Interviewer: The target is the flagellar protein FlgN from Symbiobacterium: MSATKLLQEMIELTRAQIDHVIAGDVPAILEGAAEQERLLRELEKAPIDAEPAEIRRLHDELRAERNRLNDLLAMESARVDFMLRLLLGNNETKNPGYPSGKGRGGTLLNRRA

The starting binder is an antibody Fv: VH: QVQLLESGAELARPGASVKLSCKASGYDLAFYNMQWVRQRPGQGLEWIGAIYPYFGIIRYSQKFKGKATLTADTSSSTASMQLSSLASEDSAVYYCARVRGSMDYWGQGTSVTVSS VL: DIQMTQSPSSLSASLGGKVTITCKANQDISNDLAWYQHKPGKGPRLLIYYASNLESGISSRFSGSGSGRDYSFSISNLEPEDAATYYCLQDYSSLYTFGGGTKLEIK

Predicted complex (target, then binder):
Amino acid sequence: MSATKLLQEMIELTRAQIDHVIAGDVPAILEGAAEQERLLRELEKAPIDAEPAEIRRLHDELRAERNRLNDLLAMESARVDFMLRLLLGNNETKNPGYPSGKGRGGTLLNRRA
Amino acid sequence: QVQLLESGAELARPGASVKLSCKASGYDLAFYNMQWVRQRPGQGLEWIGAIYPYFGIIRYSQKFKGKATLTADTSSSTASMQLSSLASEDSAVYYCARVRGSMDYWGQGTSVTVSS
Amino acid sequence: DIQMTQSPSSLSASLGGKVTITCKANQDISNDLAWYQHKPGKGPRLLIYYASNLESGISSRFSGSGSGRDYSFSISNLEPEDAATYYCLQDYSSLYTFGGGTKLEIK
């Protein structure tokens, strides 16, 4: 598979992962992480065989999507840390706004990033 | 025609550092992953690490983390490996190899001898 | 880390004969396994990739097979030039691992 095709697939997969994280779909998140690792291993074995500008555009697009995913994962990790603090220690912040919004599987992203 | 020309033999004292080079010709160094492998006397091949210059991806075998440092200068078409804190166990022949799916072209090897 | 167990460590065989070398991985590597020939004073040479694919320009006397964790490499109709050390390599992981090697002597 060409480097161009691999980069395109990695972009699509990263977009799908963002959707899976938002939905809290833990099985899909784990499957997508494994597939990202596989695509990266294939990219590392593939020479660049397309126009440098095209590869740069795709690589930049992938980086942007990865940054969006990383930001989302960091936000979910902070939610988990905050909830654990409420359960284990300081209850003074318990009243407004904090405990709602428990999503499906929001904590598992700390272990899978 | 693709060629990987490695630097000449090195003789070093324990505790020193050496920098081995691998000059690529016949293709663009930036666009291919480059691997480093060694063979100690009487031993098998050991994988050290890899560098893919365009993507900035660098990998190290756990054994060589802190021992080896991989770099690439695409303007001079040269991949380099620095070996630090040399010990007698680092005496070996060191190879570079280009990846196109698999390691399809290899350098001739650089002998490194560490002696007191 | 993926470990590769290659056997035998050495063997001797007659001209015109056939030899088989095996590699076993400590996990499934999905046929991401290559076979290399190494002679003293030269860089290694790729023979087989993706467990069974013959590299361009390599004699069909070399063959590979296997899947999962268990892989085999064979040389048929042995020639004097086949005297070398042979290595399997897993390239499933981004961190590659060689087998221990098999030294082949031609009698």

Where do they meet?

Designer: At FlgN's loop of Ala46, Pro47 and Ile48 and the neighbouring helices. Ile48 forms a hydrophobic patch with Leu7, Leu43 and Ile55, while Arg41, Glu44 and Lys45 form a charged edge. Binder residues carry VH or VL and are numbered sequentially along each chain; the others are FlgN's. Every complex here is modelled, and every binding outcome is predicted rather than measured.

Interviewer: How would you classify the effect of VH Tyr54 to Trp on affinity: enhancing, neutral or detrimental?

Designer: Strongly detrimental, by prediction. The tyrosine, in CDR-H2, rests against Ile48 and Ile55 and hydrogen-bonds to the backbone of Arg56. With tryptophan, no reliable complex emerges, perhaps because the double ring is too bulky here. The starting Fv remains the working design.

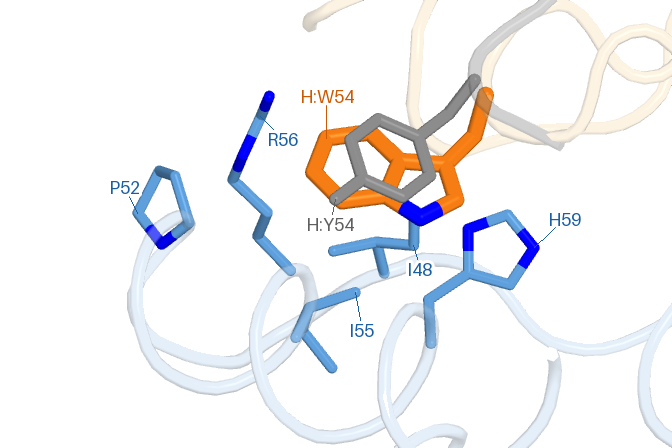
VH Tyr54 to Trp, overlaid on the earlier pose, with the old side chain gray, the new orange, and target Ile48, Ile55 and Arg56 blue. Only one of the repeated predictions is pictured each time, with dashes for its possible hydrogen bonds; the text goes by what most predictions agree on, which may be fewer bonds.

Interviewer: Is VH Phe31 to Gly expected to increase affinity?

Designer: Yes, an increase is expected. This CDR-H1 position loses its ring contact with Ile48 but keeps the hydrogen bond between their backbones, which needs no side chain. The contacts alone don't explain the gain. VH Gly31 joins the working design.

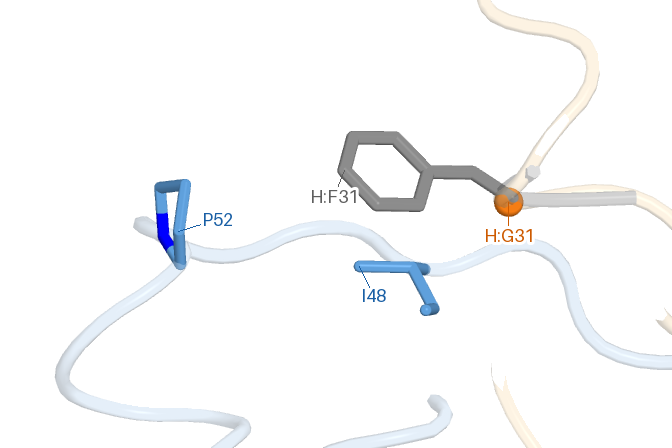
VH Phe31 to Gly, beside target Ile48 and Pro52.

Interviewer: Were the binder to carry VH Gly31 to Tyr, VH Tyr52 to Arg and VH Arg59 to Ser, how would it fare?

Designer: Likely far worse than the working design, which stays. VH Tyr52 hydrogen-bonds to the backbone of Ala46 and Ile48, and VH Arg59 forms a salt bridge with Glu44 that serine cannot make. Those losses may matter, but the variant's placement is uncertain and no substitution is isolated.

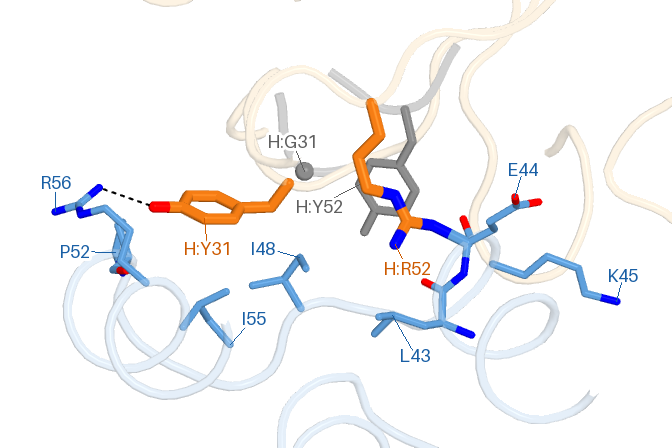
VH Tyr52 to Arg and VH Gly31 to Tyr, near target Glu44, Ile48 and Pro52.

Interviewer: True or false: combining VH Tyr32 to Val, VH Val99 to Gly and VL Asp91 to Phe strengthens binding.

Designer: False; predicted binding gets much weaker, and the set is dropped. VH Tyr32 ordinarily covers Pro47, while VH Val99 touches Lys45 and VL Asp91 pairs with its charge. The variant has no dependable fit, plausibly because it trims two packing side chains and deprives the lysine of an acidic partner.

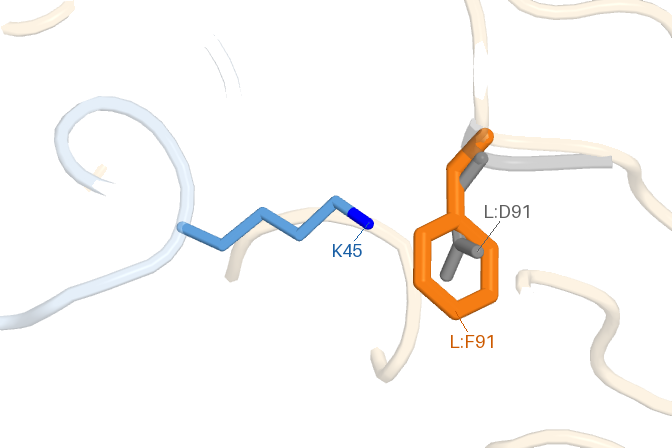
VL Asp91 to Phe, overlaid on the earlier pose beside target Lys45.

Interviewer: Should VH Gly31 to Ser, VH Phe55 to Lys and VL Tyr92 to Phe go into affinity maturation?

Designer: No; together they seem to undermine modelled binding severely. VH Phe55 nestles among Leu7, Leu43, Ile48 and His59, a largely nonpolar setting ill suited to a charged lysine. That is only a suspicion, since the other two positions, which hydrogen-bond to Ile48 and Arg41 through their backbones, also change, and the new arrangement is unresolved.

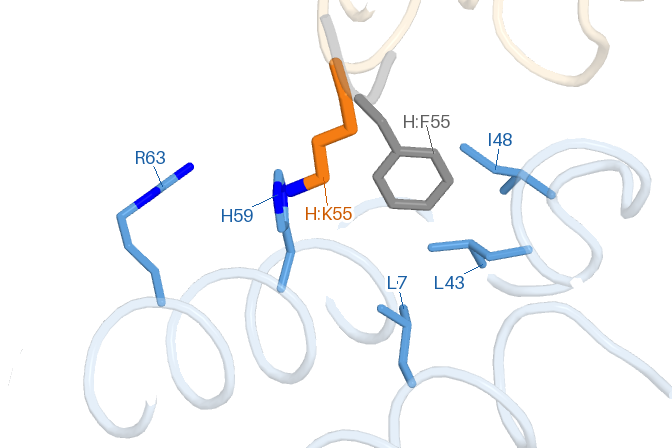
VH Phe55 to Lys, overlaid on the earlier pose among target Leu7, Leu43, Ile48 and His59.

Interviewer: Does a trial of VH Gly31 to Ile, VH Arg100 to Gln and VL Ser94 to Trp compromise recognition?

Designer: Yes, predicted recognition is badly compromised, so none is kept. Beforehand, VH Gly31 bonds to Ile48, VH Arg100 leans on Pro47, and VL Ser94 hydrogen-bonds to Glu44. Tryptophan may crowd the small serine's site, though there is no trustworthy structure to confirm it.

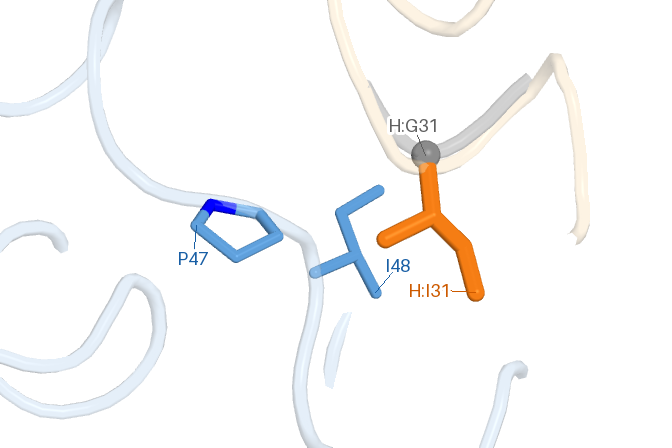
VH Gly31 to Ile, overlaid on the earlier pose near target Pro47 and Ile48.

Interviewer: Classify VH Gly31 to Phe, VH Tyr54 to Phe and VL Asp32 to Glu together: enhancing, neutral or detrimental?

Designer: Enhancing, in the prediction, and all three enter the working design. VH Phe31 touches Ile48 and Pro52. VH Phe54 keeps Ile48 and Ile55, gives up His59, and lies against Pro52 and Arg56, hydrogen-bonding to the latter through its own backbone. VH Phe55 also gains Ile55. VL Glu32, like the aspartate, pairs with Lys45 while sitting near the like-charged Glu42. Broader nonpolar packing may explain the gain, but the credit belongs to the set.

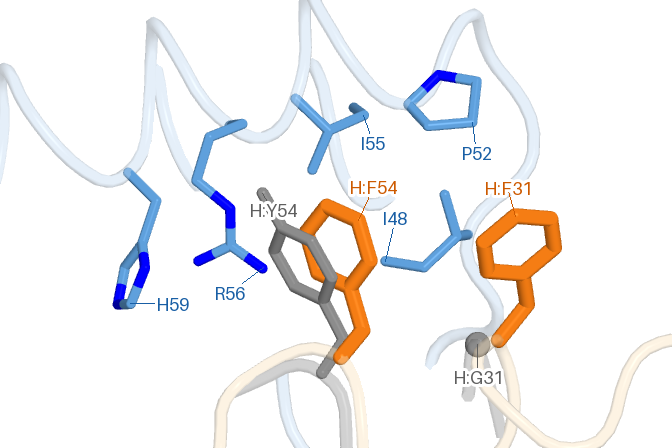
VH Tyr54 to Phe and VH Gly31 to Phe, with target Ile48, Pro52, Ile55 and Arg56.

Interviewer: Are VH Tyr52 to Asn, VH Phe54 to Leu and VH Arg59 to Asn expected to raise affinity?

Designer: No; a large decrease is expected, and the working design stands. The variant finds no convincing position on FlgN. Asparagine is probably too short to reach the loop backbone as VH Tyr52 does, and it lacks the charge that VH Arg59 offers Glu44. The leucine's share is unknown.

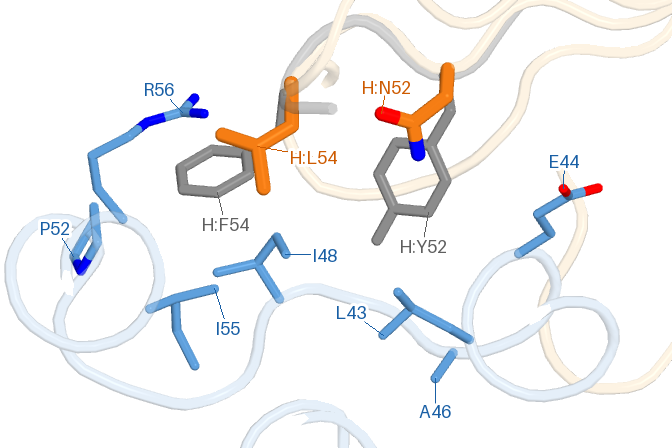
VH Phe54 to Leu and VH Tyr52 to Asn, overlaid on the earlier pose near target Ala46, Ile48 and Ile55.

Interviewer: With VH Arg100 to Asp, how would the binder compare with the working design?

Designer: Likely on par. Either side chain at this CDR-H3 position rests on Pro47, which suggests the contact depends little on charge. The arginine stays.

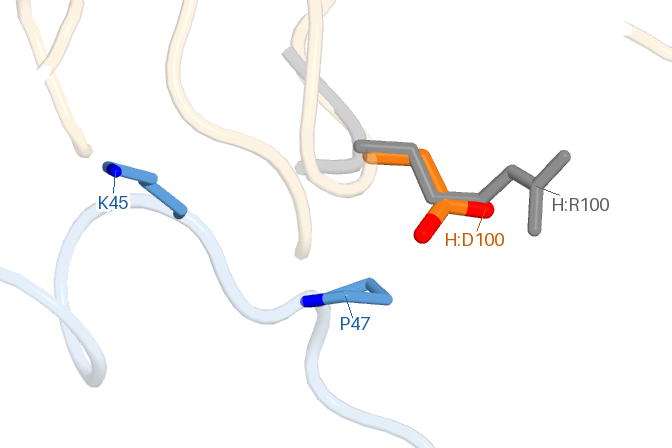
VH Arg100 to Asp, beside target Lys45 and Pro47.

Interviewer: True or false: VH Phe54 to Ile strengthens binding.

Designer: False; computed binding gets far weaker, so phenylalanine stays. Its ring spans Ile48, Pro52, Ile55 and Arg56, whereas isoleucine reaches only Arg56. The disturbance spreads: VH Phe31 picks up Ile55 but loses its backbone bond to Ile48, VH Tyr32 leaves Pro47, and VH Tyr52 loses its bond to Ala46. In this background, the substitution seems to shift how the binder sits on the loop.

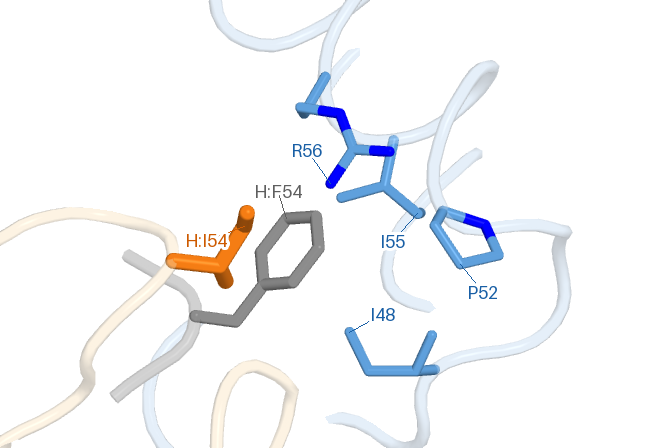
VH Phe54 to Ile, with target Ile48, Pro52, Ile55 and Arg56.

Interviewer: Should VH Phe54 to Thr, VH Ile57 to Asn and VH Gly101 to Tyr be carried forward?

Designer: No; they seem to weaken predicted binding sharply, leaving the binding mode undefined. Polar side chains replace the ring on the hydrophobic patch and the isoleucine against Glu44. VH Gly101 also shares a backbone hydrogen bond with Lys45, a close approach that tyrosine might obstruct. Any of these could contribute.

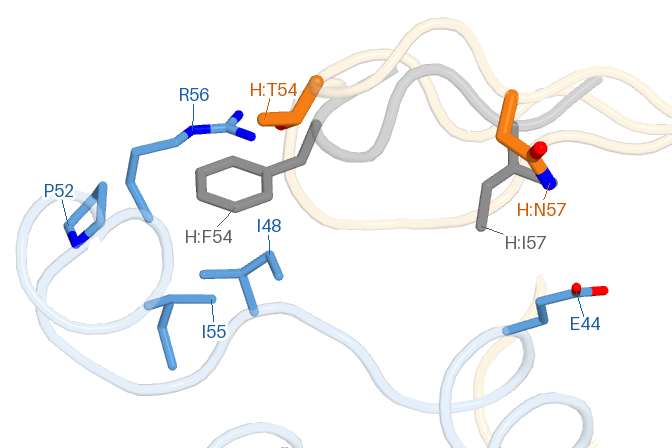
VH Phe54 to Thr and VH Ile57 to Asn, overlaid on the earlier pose near target Glu44, Ile48 and Ile55.

Interviewer: Do VH Val99 to Gln, VL Tyr92 to Trp and VL Ser94 to Lys compromise recognition?

Designer: Yes, recognition is predicted to suffer greatly, and they are discarded. The original residues meet Lys45, Arg41 and Glu44, respectively. A new lysine might pair with Glu44, but it also brings positive charge near Arg41 and Lys45. Without a credible complex, the cause stays open.

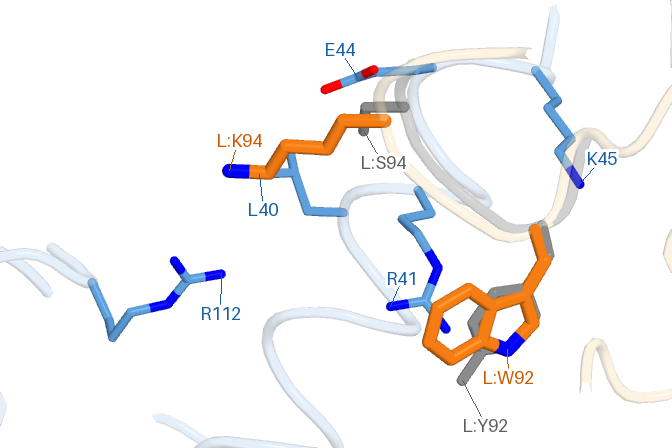
VL Tyr92 to Trp and VL Ser94 to Lys, overlaid on the earlier pose near target Arg41, Glu44 and Lys45.

Interviewer: In the present working design, is VH Phe31 to Gly enhancing, neutral or detrimental?

Designer: Neutral, as modelled, so it isn't adopted. The backbone bond to Ile48 survives, while the ring's contacts with Ile48 and Pro52 go, as does the packing of VH Tyr52 against Ile48. The same substitution helped earlier, so its value appears to depend on the surrounding residues.

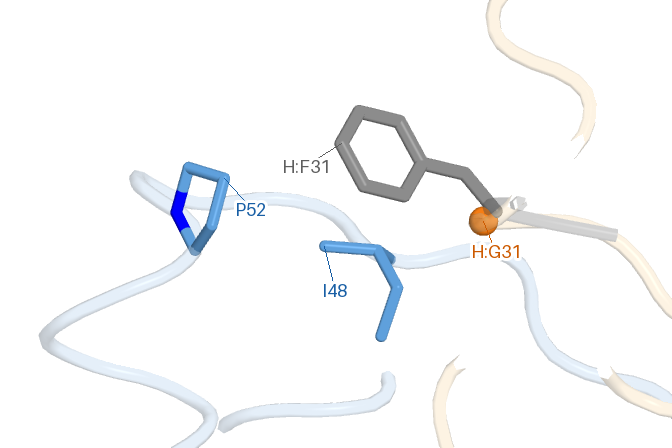
VH Phe31 to Gly, near target Ile48 and Pro52.

Interviewer: Are VH Phe54 to Val, VH Val99 to Ser and VH Gly101 to Asn expected to increase affinity?

Designer: No; a steep drop is expected, and the working design is unchanged. Valine may be too small to cover the surface from Ile48 to Arg56, and the other two substitutions alter residues that hold Lys45. The variant cannot be placed with any certainty, so these remain guesses.

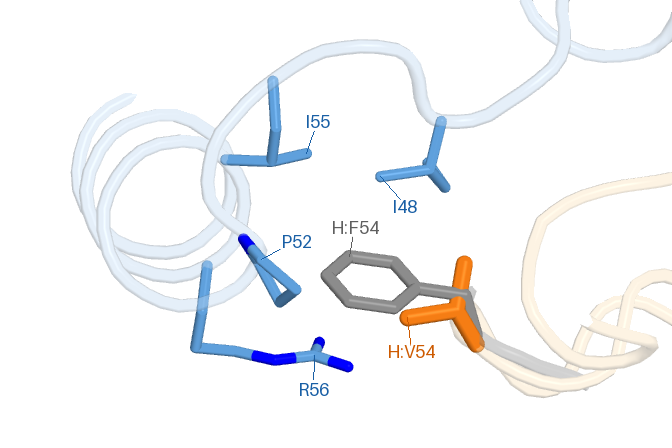
VH Phe54 to Val, overlaid on the earlier pose near target Ile48, Pro52, Ile55 and Arg56.

Interviewer: Were the binder to carry VH Phe31 to Gly, VH Phe54 to Ile and VH Ser102 to Ala, how would it fare?

Designer: Likely better, and this becomes the working design. VH Ile54 now touches Ile48, Pro52, Ile55 and Arg56, as phenylalanine did, though without the hydrogen bond. VH Gly31 keeps its backbone bond to Ile48, while the old ring's packing goes and VH Tyr52 again stops packing against Ile48.

Isoleucine alone fared badly, so removing the VH Phe31 ring may let it settle without disturbing the hold on the loop. VH position 102 has no lasting contact with FlgN before or after, but the alanine could help indirectly.

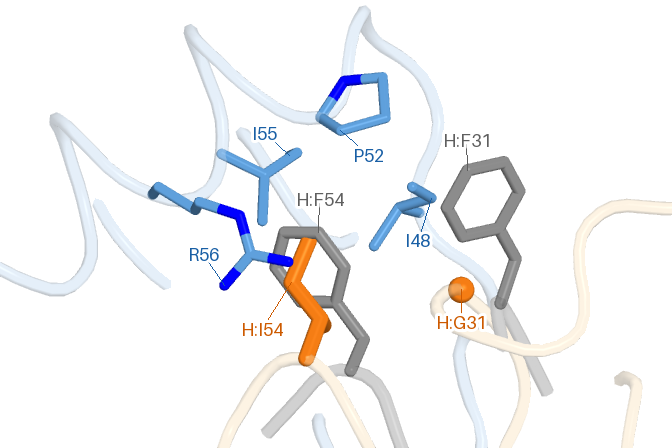
VH Phe54 to Ile and VH Phe31 to Gly, with target Ile48, Pro52, Ile55 and Arg56.

Interviewer: True or false: combining VH Gly31 to Tyr, VH Arg59 to Phe and VL Tyr92 to Arg strengthens binding.

Designer: False; predicted binding gets much weaker, and none is adopted. Phenylalanine cannot reproduce the salt bridge from VH Arg59 to Glu44, and an arginine in place of VL Tyr92 may repel Arg41, which the tyrosine touches and hydrogen-bonds to. A ring also returns to VH position 31. With no reliable structure, their shares are unknown.

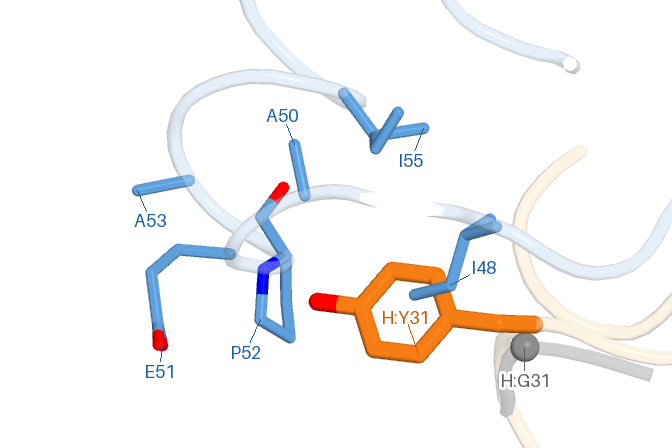
VH Gly31 to Tyr, overlaid on the earlier pose near target Ile48, Pro52 and Ile55.

Interviewer: Should VH Ile54 to Ala, VH Phe55 to Tyr and VL Asp91 to Glu go into affinity maturation?

Designer: No; the set seems to undermine computed binding badly, and no clear complex forms. Alanine probably gives up most of the isoleucine's packing, while tyrosine brings a hydroxyl toward Leu7 and Leu43. Glutamate keeps the charge that pairs with Lys45 but may be too long. None is tested alone.

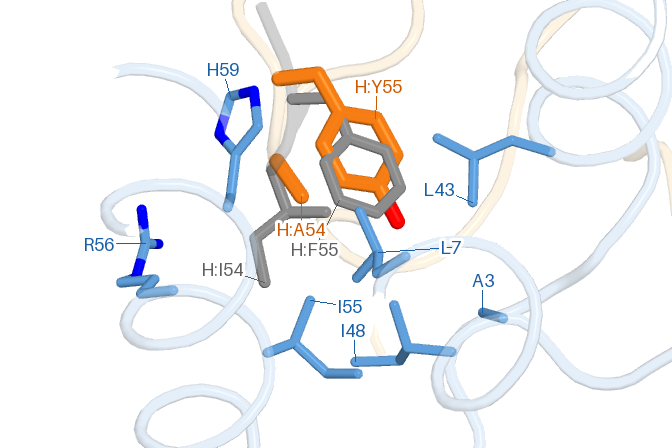
VH Phe55 to Tyr and VH Ile54 to Ala, overlaid on the earlier pose among target Leu7, Leu43, Ile48, Ile55 and His59.

Interviewer: Which design comes out best overall?

Designer: The one carrying VH Phe31 to Gly, VH Tyr54 to Ile, VH Ser102 to Ala and VL Asp32 to Glu relative to the start. It is predicted to bind far better than the starting Fv, with a confidently modelled interface.

Its sequence is: VH: QVQLLESGAELARPGASVKLSCKASGYDLAGYNMQWVRQRPGQGLEWIGAIYPIFGIIRYSQKFKGKATLTADTSSSTASMQLSSLASEDSAVYYCARVRGAMDYWGQGTSVTVSS VL: DIQMTQSPSSLSASLGGKVTITCKANQDISNELAWYQHKPGKGPRLLIYYASNLESGISSRFSGSGSGRDYSFSISNLEPEDAATYYCLQDYSSLYTFGGGTKLEIK

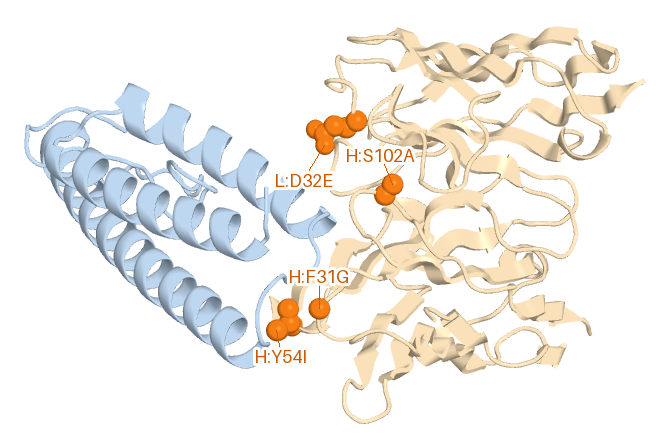
The whole final complex, with FlgN pale blue, the binder pale orange, and side chains that differ from the start as orange spheres.

Interviewer: So what does FlgN want from a binder?

Designer: The predictions favor nonpolar side chains on the patch around Ile48: VH Phe55, and phenylalanine or isoleucine at VH position 54, with isoleucine succeeding only alongside VH Gly31 and VH Ala102. They favor hydrogen bonds to the target backbone from VH Gly31, VH Asn33, VH Tyr52 and VH Gly101, with VH Tyr32 over Pro47. At the charged edge, they favor VH Arg59 and a small polar VL Ser94 for Glu44, acidic VL Glu32 and VL Asp91 for Lys45, and VL Tyr92 against Arg41. VH position 100 accepts either arginine or aspartate.

They disfavor tryptophan at VH position 54. Small or polar residues on the hydrophobic patch, lost salt bridges, and bulk at VH Gly101 or VL Ser94 also look worth avoiding, though that evidence comes only from combined substitutions.